Researcher: The binder covers a largely helical, aspartate-rich face of a Desulfovibrionaceae type II toxin-antitoxin RelE family toxin, plus nearby strand and loop residues. It is an antibody Fv, numbered sequentially along each chain.

Target: MVRIEILKKAHRQLGKLPAAESDAIDDAIDALPSWPNCRNVKKLTDRAGYRLRAGAYRVFFQVEDGKVVITEVKKRNERTY

Starting design: VH: QVQLQQSGTELMRPGASVKISCKAFGYNFTNSFMNWMKQRPGQGLDWIGYIIPRLGLPTNNRKFKGKATLTVDRSSSTAYMELSSLTSEDSAVYYCARRLLGERYFRYWGQGTLVTVSA VL: DIVLTQSPTYLAVSLGQRATISCRASESDSEYLIRRLHWYQQKPGQPPKLLIYRASELASGIPARFSGSGSRTDFTLTINPVETDDVATYYCQQNVFGQVTFGSGTKLEIK

Structure prediction before any mutation:
Amino acid sequence: MVRIEILKKAHRQLGKLPAAESDAIDDAIDALPSWPNCRNVKKLTDRAGYRLRAGAYRVFFQVEDGKVVITEVKKRNERTY
Amino acid sequence: QVQLQQSGTELMRPGASVKISCKAFGYNFTNSFMNWMKQRPGQGLDWIGYIIPRLGLPTNNRKFKGKATLTVDRSSSTAYMELSSLTSEDSAVYYCARRLLGERYFRYWGQGTLVTVSA
Amino acid sequence: DIVLTQSPTYLAVSLGQRATISCRASESDSEYLIRRLHWYQQKPGQPPKLLIYRASELASGIPARFSGSGSRTDFTLTINPVETDDVATYYCQQNVFGQVTFGSGTKLEIK
């Protein structure tokens, strides 16, 4: 099973969210130990790492030797390009 | 109306294995996390792990790796925990508890299953 | 891993008085614990019963004489006034990133 680590920036971004949204993102992160059999994940094309979609939010992460490192949590833009 | 019904008391000998069940009623089994806890007599609660029923994939507390195996049968809405290589330290009450998506706490618990391991 | 240390281990309180139970989390991701710290009541032969969730939210069906508060790593369950039905063991619990930890427990008795 994959360990989960959260960088300080992502931790801070999660702390600013309403409780219900933060809890939903935590649920999505809790499913990442099923890597690579995760849903709602895409590999980033313009930089290293991956993106997990959690409702209105994107969770950016990298996979390193037996762990998932959460680097950022950002709200999706209303515009797609 | 949500209810978790666990299997009955198990009287076991050292070295054996036991599989206990937790049957879910009154909610969508696949939209939650099923957790398991251990409580030895007169002591606190130890978290064993959870399983994601939709995926059939468990996450165990490192303390219980190799001791507890978590599975589900989605068609019967039942979660299972198998304890292997039983010792007297495995004598405890075992609880299943549902965690709903969006909730980080346990509102619904099974009634508990007593496992007694004696020579 | 987050360790939850409860104090006191045993608490004796007169009927009608205030009981205060503390739960201290080890230093880690402290700002999230407010939303992920919960309290349970357990009576002998029964599973734990949810009292307070997200540090301060009263669970459905729980009397208003139960309340929770806390910040960073220090959390408090308050029972005011204490009634005979409150004789039980109380646990704090956290769930951060799928890791679940319970406090050591506090037994409440009436004096």

Modeller: Every structure and effect on binding here is a computational judgement of the interface, not a measurement. Each mutant is compared with the parent sequence, the best design so far.

Researcher: What do heavy-chain Thr59Asn with light-chain Asp29Val and Arg54Lys do to predicted affinity?

Modeller: They reduce it, and no reliable pose emerges. In the parent, Thr59 touches target Met1, Asp29 hydrogen-bonds to target His11, and Arg54 pairs with target Asp23. Valine cannot make that hydrogen bond, but blame cannot be assigned.

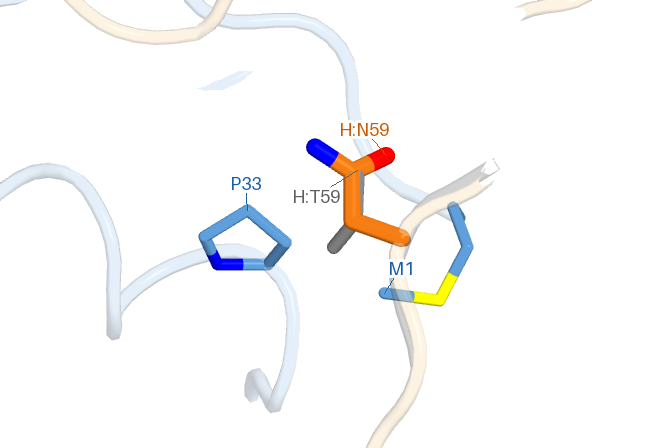
Heavy-chain Thr59Asn overlaid on the parent pose near target Met1 and Pro33, with the old side chain gray, the new orange and target residues blue. Each close-up shows one of several predicted models, with close polar atoms joined by dashes; the description keeps to bonds found in a majority of the models.

Researcher: Does light-chain Arg35Glu with Phe97Ala gain or lose affinity?

Modeller: It is predicted to lose affinity, and its placement is uncertain. The parent's Arg35 hydrogen-bonds to the backbone of target Leu14 and Gly15, a donor role glutamate cannot fill, while Phe97 rests against target Ile6.

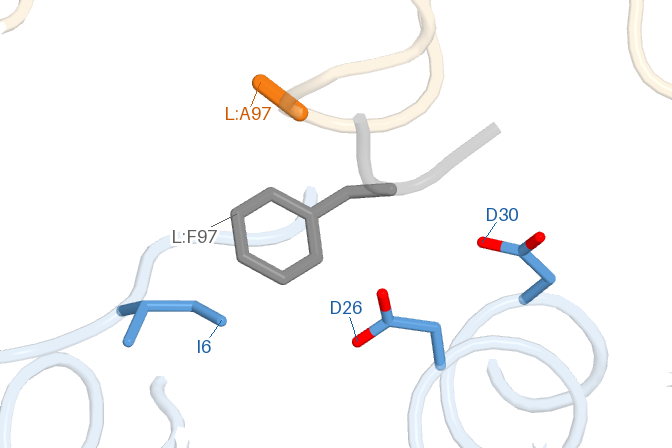
Light-chain Phe97Ala overlaid on the parent pose near target Ile6, Asp26 and Asp30.

Researcher: Does heavy-chain Leu57Thr with light-chain Tyr32Leu lose affinity?

Modeller: No, predicted affinity is preserved, and the parent stays. Threonine still meets target Ser34, while leucine keeps tyrosine's contacts with target His11 and Leu14 and adds Gly15.

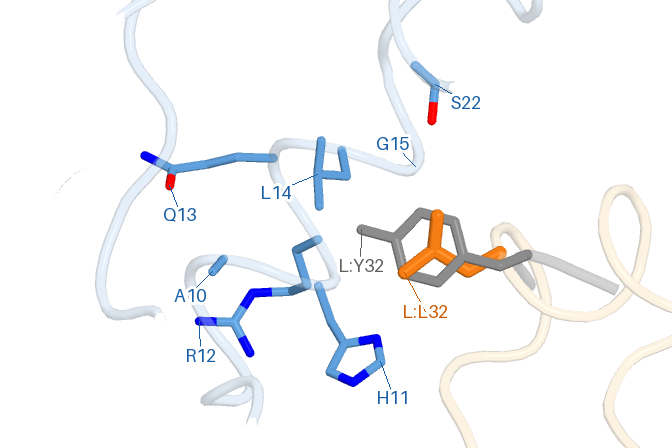
Light-chain Tyr32Leu near target His11, Leu14 and Gly15.

Researcher: Heavy-chain Arg54Glu with Leu55Thr would impair recognition. True?

Modeller: Not true; modelled recognition stays steady, so neither is kept. Glu54 replaces a like-charge encounter with target Arg39 with a salt bridge, and position 55 still grazes target Ser34. The contacts don't explain why better charge matching brings no gain.

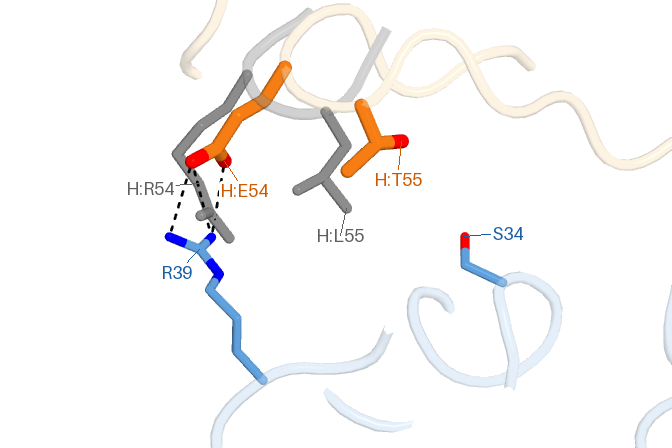
Heavy-chain Arg54Glu and Leu55Thr near target Ser34 and Arg39.

Researcher: How does heavy-chain Leu55Asp with light-chain Gly98Ala compare?

Modeller: It far outperforms the parent in predicted affinity, and both changes carry forward. Ala98, in CDR-L3, keeps glycine's backbone hydrogen bond to target Asp30 and adds packing against Asp30 and Pro33, plausibly filling a small gap. Position 55 shifts from brushing target Ser34 to brushing the oppositely charged Arg39.

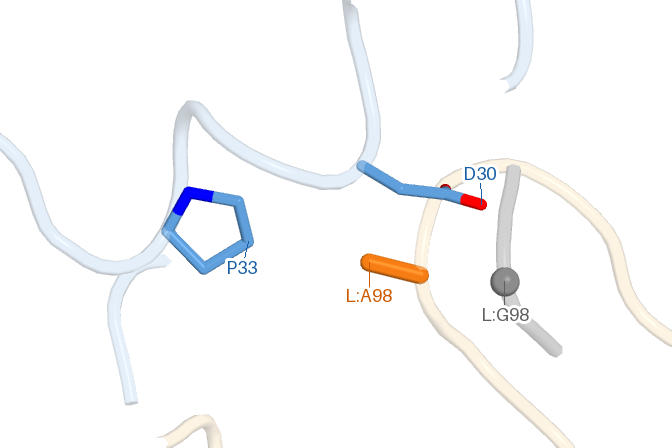
Light-chain Gly98Ala near target Asp30 and Pro33.

Researcher: Would heavy-chain Phe106Leu with light-chain Phe97Ala hurt the grip?

Modeller: No, it is expected to improve it, and both are kept. Neither residue at 106 steadily contacts the target. Ala97 retains target Ile4 and Ile6 but gives up Leu14 and Ile29, so the ring seems dispensable. Heavy-chain Asp55 now forms a salt bridge with target Arg39.

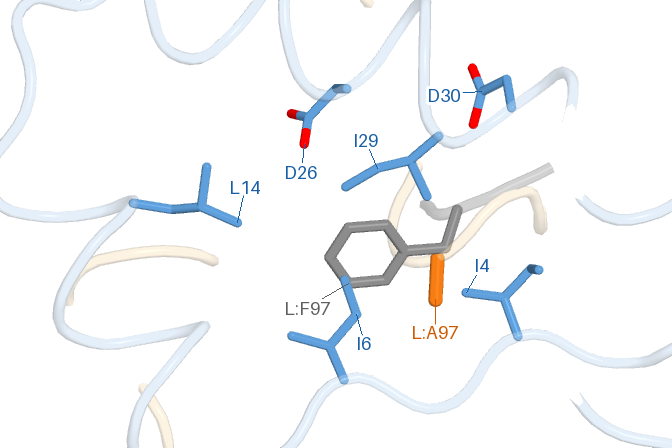
Light-chain Phe97Ala near target Ile4, Ile6, Leu14 and Ile29.

Researcher: What do light-chain Asp29Thr and Arg36Tyr do?

Modeller: They sharply reduce predicted affinity, leaving no dependable pose. The parent's Asp29 hydrogen-bonds to target His11, and Arg36 bonds to target Ser22 and pairs with Asp23 and Asp26. Uncharged tyrosine cannot replace those salt bridges, a likely cost.

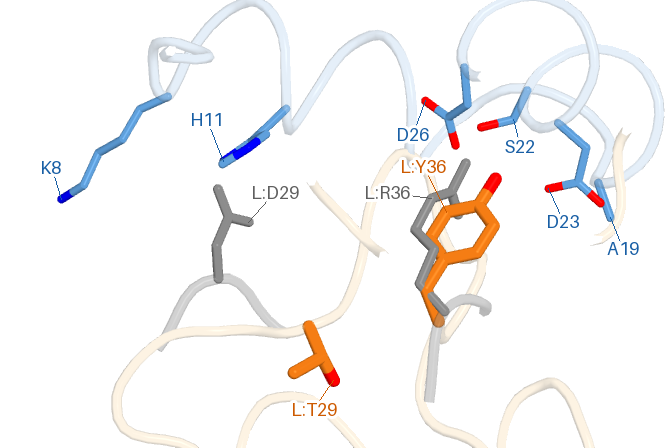
Light-chain Arg36Tyr and Asp29Thr overlaid on the parent pose near target His11, Ser22, Asp23 and Asp26.

Researcher: Do heavy-chain Tyr50Ile and Gly102Glu with light-chain Tyr32Asn gain or lose affinity?

Modeller: They lose heavily in the prediction, with no settled pose. In the parent, Tyr50 hydrogen-bonds to target Asp30's backbone, Tyr32 to target Asp26, and Gly102's backbone to target Asp27. The mutant removes both rings and brings negative charge toward acidic residues; any of these could hurt.

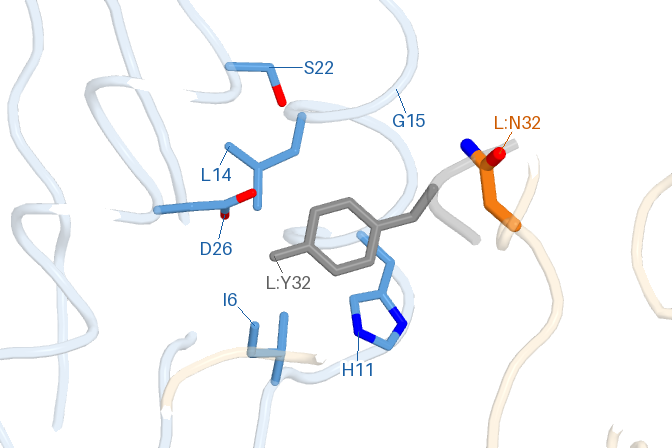
Light-chain Tyr32Asn overlaid on the parent pose near target His11, Leu14 and Asp26.

Researcher: Does heavy-chain Gly102Asn with light-chain Arg36Lys lose affinity?

Modeller: No, it gains predicted affinity and becomes the parent sequence. Asn102, in CDR-H3, keeps the backbone bond to target Asp27 and adds contact with Ala24. Lys36 preserves arginine's links to target Ser22, Asp23 and Asp26, suggesting either positive side chain can serve.

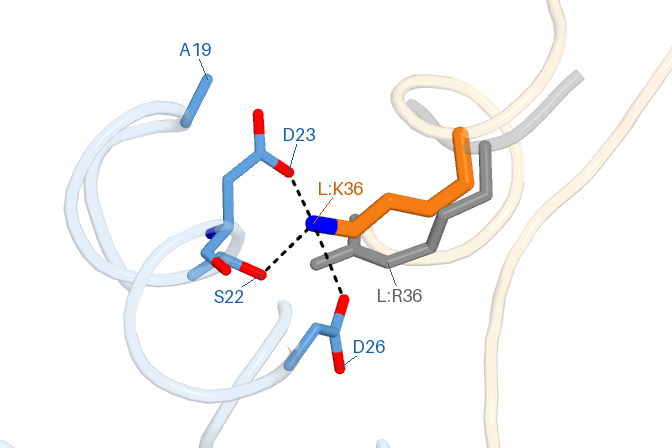
Light-chain Arg36Lys near target Ser22, Asp23 and Asp26.

Researcher: Heavy-chain Ile52Leu with light-chain Arg35Phe would impair recognition. True?

Modeller: True, modelled recognition is severely impaired. Leu52 loses isoleucine's contact with target Ala31. Phe35 lies against target Leu17, Pro18, Ala19 and Ser22 but forfeits arginine's hydrogen bonds to the backbone of Leu14, Gly15 and Leu17. The new packing apparently cannot offset these losses.

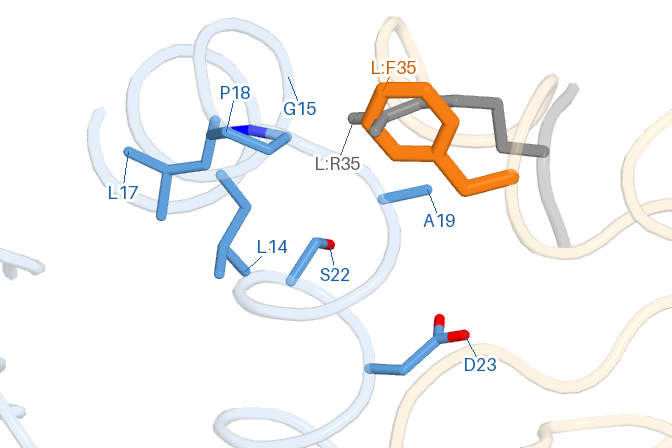
Light-chain Arg35Phe near target Leu14, Gly15, Leu17 and Pro18.

Researcher: How does heavy-chain Phe33Tyr with light-chain Arg35Glu compare?

Modeller: Its predicted affinity falls short of the parent's. Tyr33 stays against target Asp30 and adds a hydrogen bond to Asp27's backbone. Glu35 still touches target Ala19 but loses arginine's backbone bonds, probably because carbonyl oxygens need a donor.

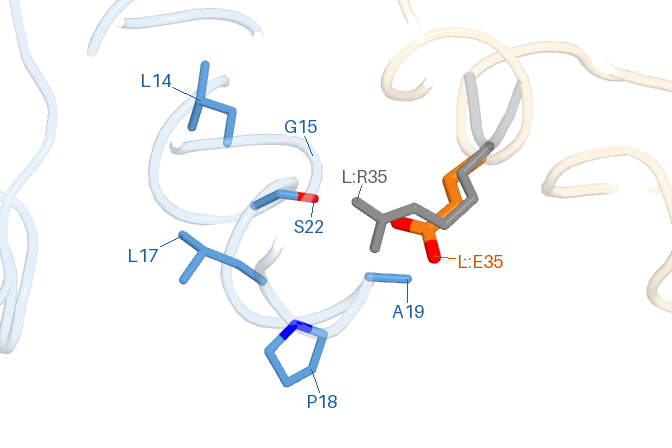
Light-chain Arg35Glu near target Leu14, Gly15, Leu17 and Ala19.

Researcher: Would heavy-chain Phe33Tyr and Leu101Asn with light-chain Arg35Glu hurt the grip?

Modeller: Yes, predicted binding weakens greatly. Tyr33 only rests on target Asp30, Glu35 scarcely reaches target Ala19, and light-chain Tyr32 loses target Leu14 and Asp26. Leu101Asn alone separates this from the previous mutant, so it seems to add harm, though either residue only skims target Asp27.

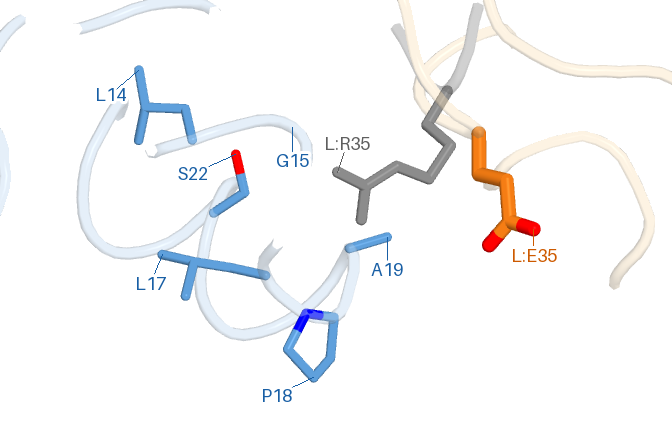
Light-chain Arg35Glu near target Leu14, Ala19 and Ser22.

Researcher: What do heavy-chain Phe33Tyr and Leu101Asn do by themselves?

Modeller: They reduce predicted affinity, though less than with light-chain Arg35Glu included, which supports keeping that arginine. Tyr33 adds its bond to target Asp27's backbone, Asn101 stays marginal, and heavy-chain Pro58 loses target Met1. These contacts don't clearly explain the drop.

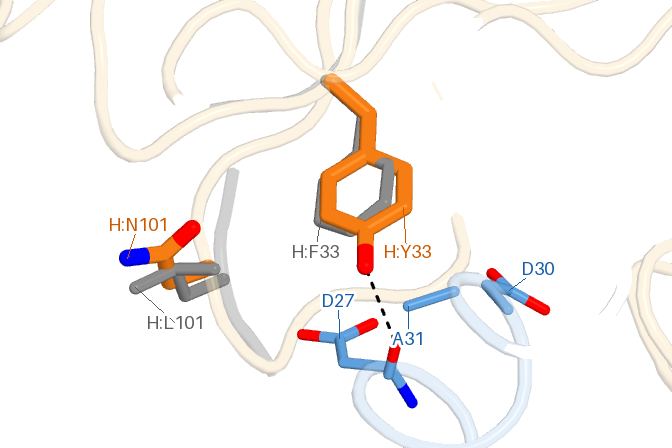
Heavy-chain Phe33Tyr and Leu101Asn near target Asp27, Asp30 and Ala31.

Researcher: Do heavy-chain Thr59Asn and Arg99Lys with light-chain Leu33Gln gain or lose affinity?

Modeller: They gain predicted affinity, and all carry forward. Asn59 keeps target Pro33 but releases Met1, Lys99 keeps the salt bridge to target Asp27 but not Asp30, and Gln33 touches target His11 as leucine does. Heavy-chain Arg104 gains a bridge to target Asp26, which may help, but no single change can be credited.

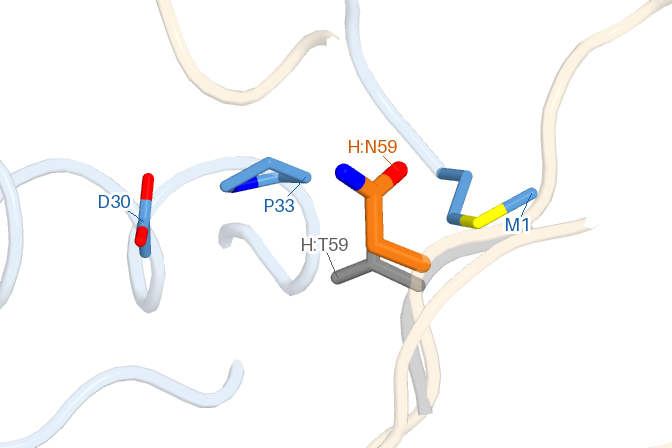
Heavy-chain Thr59Asn near target Met1, Asp30 and Pro33.

Researcher: Does heavy-chain Asn102Lys with light-chain Glu31Pro and Gln33Leu lose affinity?

Modeller: Yes, predicted affinity is lost. Lys102 keeps the backbone bond to target Asp27 but leaves Ala24, Leu33 slips off target His11, and position 31 remains peripheral to target Gly15. Heavy-chain Arg104 also loses its bridge to target Asp26. Proline might additionally constrain CDR-L1.

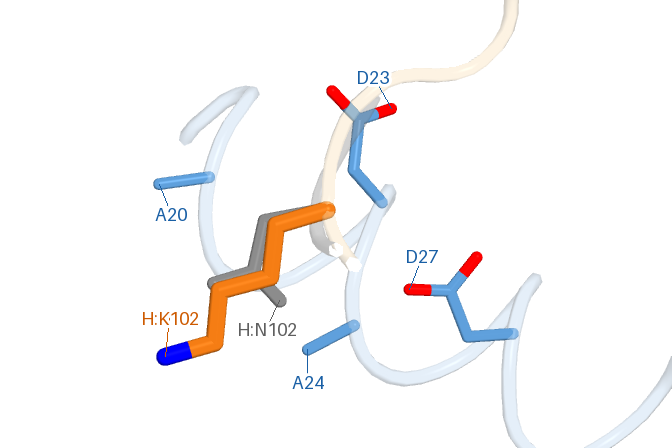
Heavy-chain Asn102Lys near target Ala24 and Asp27.

Researcher: Heavy-chain Asn59Thr with light-chain Lys36Arg would impair recognition. True?

Modeller: True, in the prediction. Thr59 regains target Met1, and Arg36 keeps lysine's bonds while adding one to target Ser22's backbone. These reversions add contacts, so the contacts don't account for the decline.

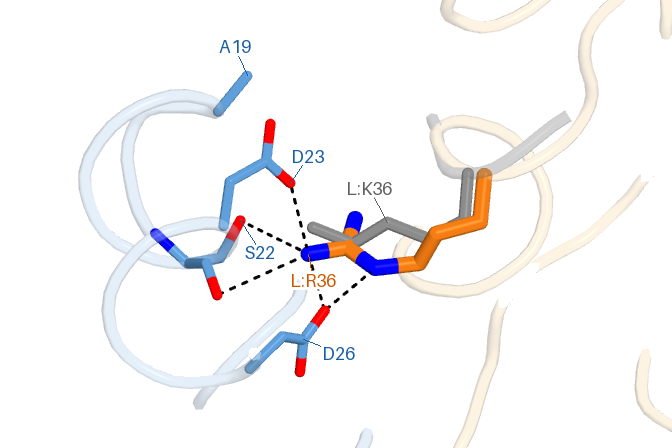
Light-chain Lys36Arg near target Ser22, Asp23 and Asp26.

Researcher: How does heavy-chain Pro58Ser with light-chain Lys36Asp compare?

Modeller: It falls far short in predicted affinity, with no trustworthy pose. The parent's Pro58 only grazes target Met1 and Ser34, whereas Lys36 pairs with target Asp23 and Asp26. Aspartate there would probably repel both.

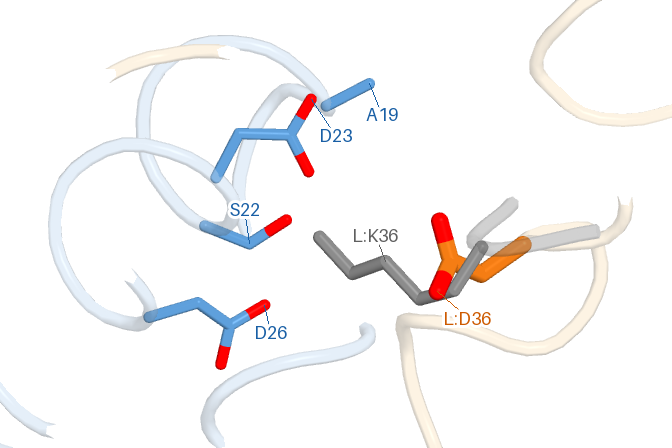
Light-chain Lys36Asp overlaid on the parent pose near target Ser22, Asp23 and Asp26.

Researcher: Which design is best overall?

Modeller: The one carrying heavy-chain Leu55Asp, Thr59Asn, Arg99Lys, Gly102Asn and Phe106Leu, with light-chain Leu33Gln, Arg36Lys, Phe97Ala and Gly98Ala. It is predicted to bind far better than the starting design, with a confidently modelled interface.

Final design: VH: QVQLQQSGTELMRPGASVKISCKAFGYNFTNSFMNWMKQRPGQGLDWIGYIIPRDGLPNNNRKFKGKATLTVDRSSSTAYMELSSLTSEDSAVYYCARKLLNERYLRYWGQGTLVTVSA VL: DIVLTQSPTYLAVSLGQRATISCRASESDSEYQIRKLHWYQQKPGQPPKLLIYRASELASGIPARFSGSGSRTDFTLTINPVETDDVATYYCQQNVAAQVTFGSGTKLEIK

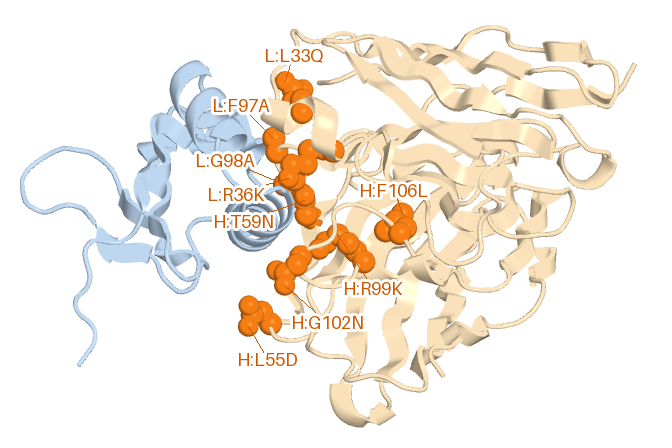
The final complex, with the target pale blue, the binder pale orange and side chains differing from the start as orange spheres.

Researcher: What does this target want from a binder?

Modeller: The predictions favor positive side chains facing target Asp23, Asp26, Asp27 and Asp30: lysines at light-chain 36 and heavy-chain 99, and arginines at light-chain 54 and heavy-chain 104. They also favor light-chain Arg35 donating hydrogen bonds to the target backbone from Leu14 to Leu17, and heavy-chain Asp55 opposite target Arg39.

Around these, the favored design uses small light-chain alanines at 97 and 98 against target Ile4, Ile6 and Pro33, and light-chain Tyr32, where leucine seems tolerated, against target His11 and Leu14. Heavy-chain Phe33 and Tyr50 meet target Asp30, Ile52 meets target Ala31, and Asn102 meets target Ala24.

The predictions disfavor mutants with acidic or aromatic residues at light-chain 35 or 36, or with light-chain Asp29 or heavy-chain Leu101 replaced. Because changes come in groups, these preferences are inferences, and extra contacts alone do not ensure better predicted binding.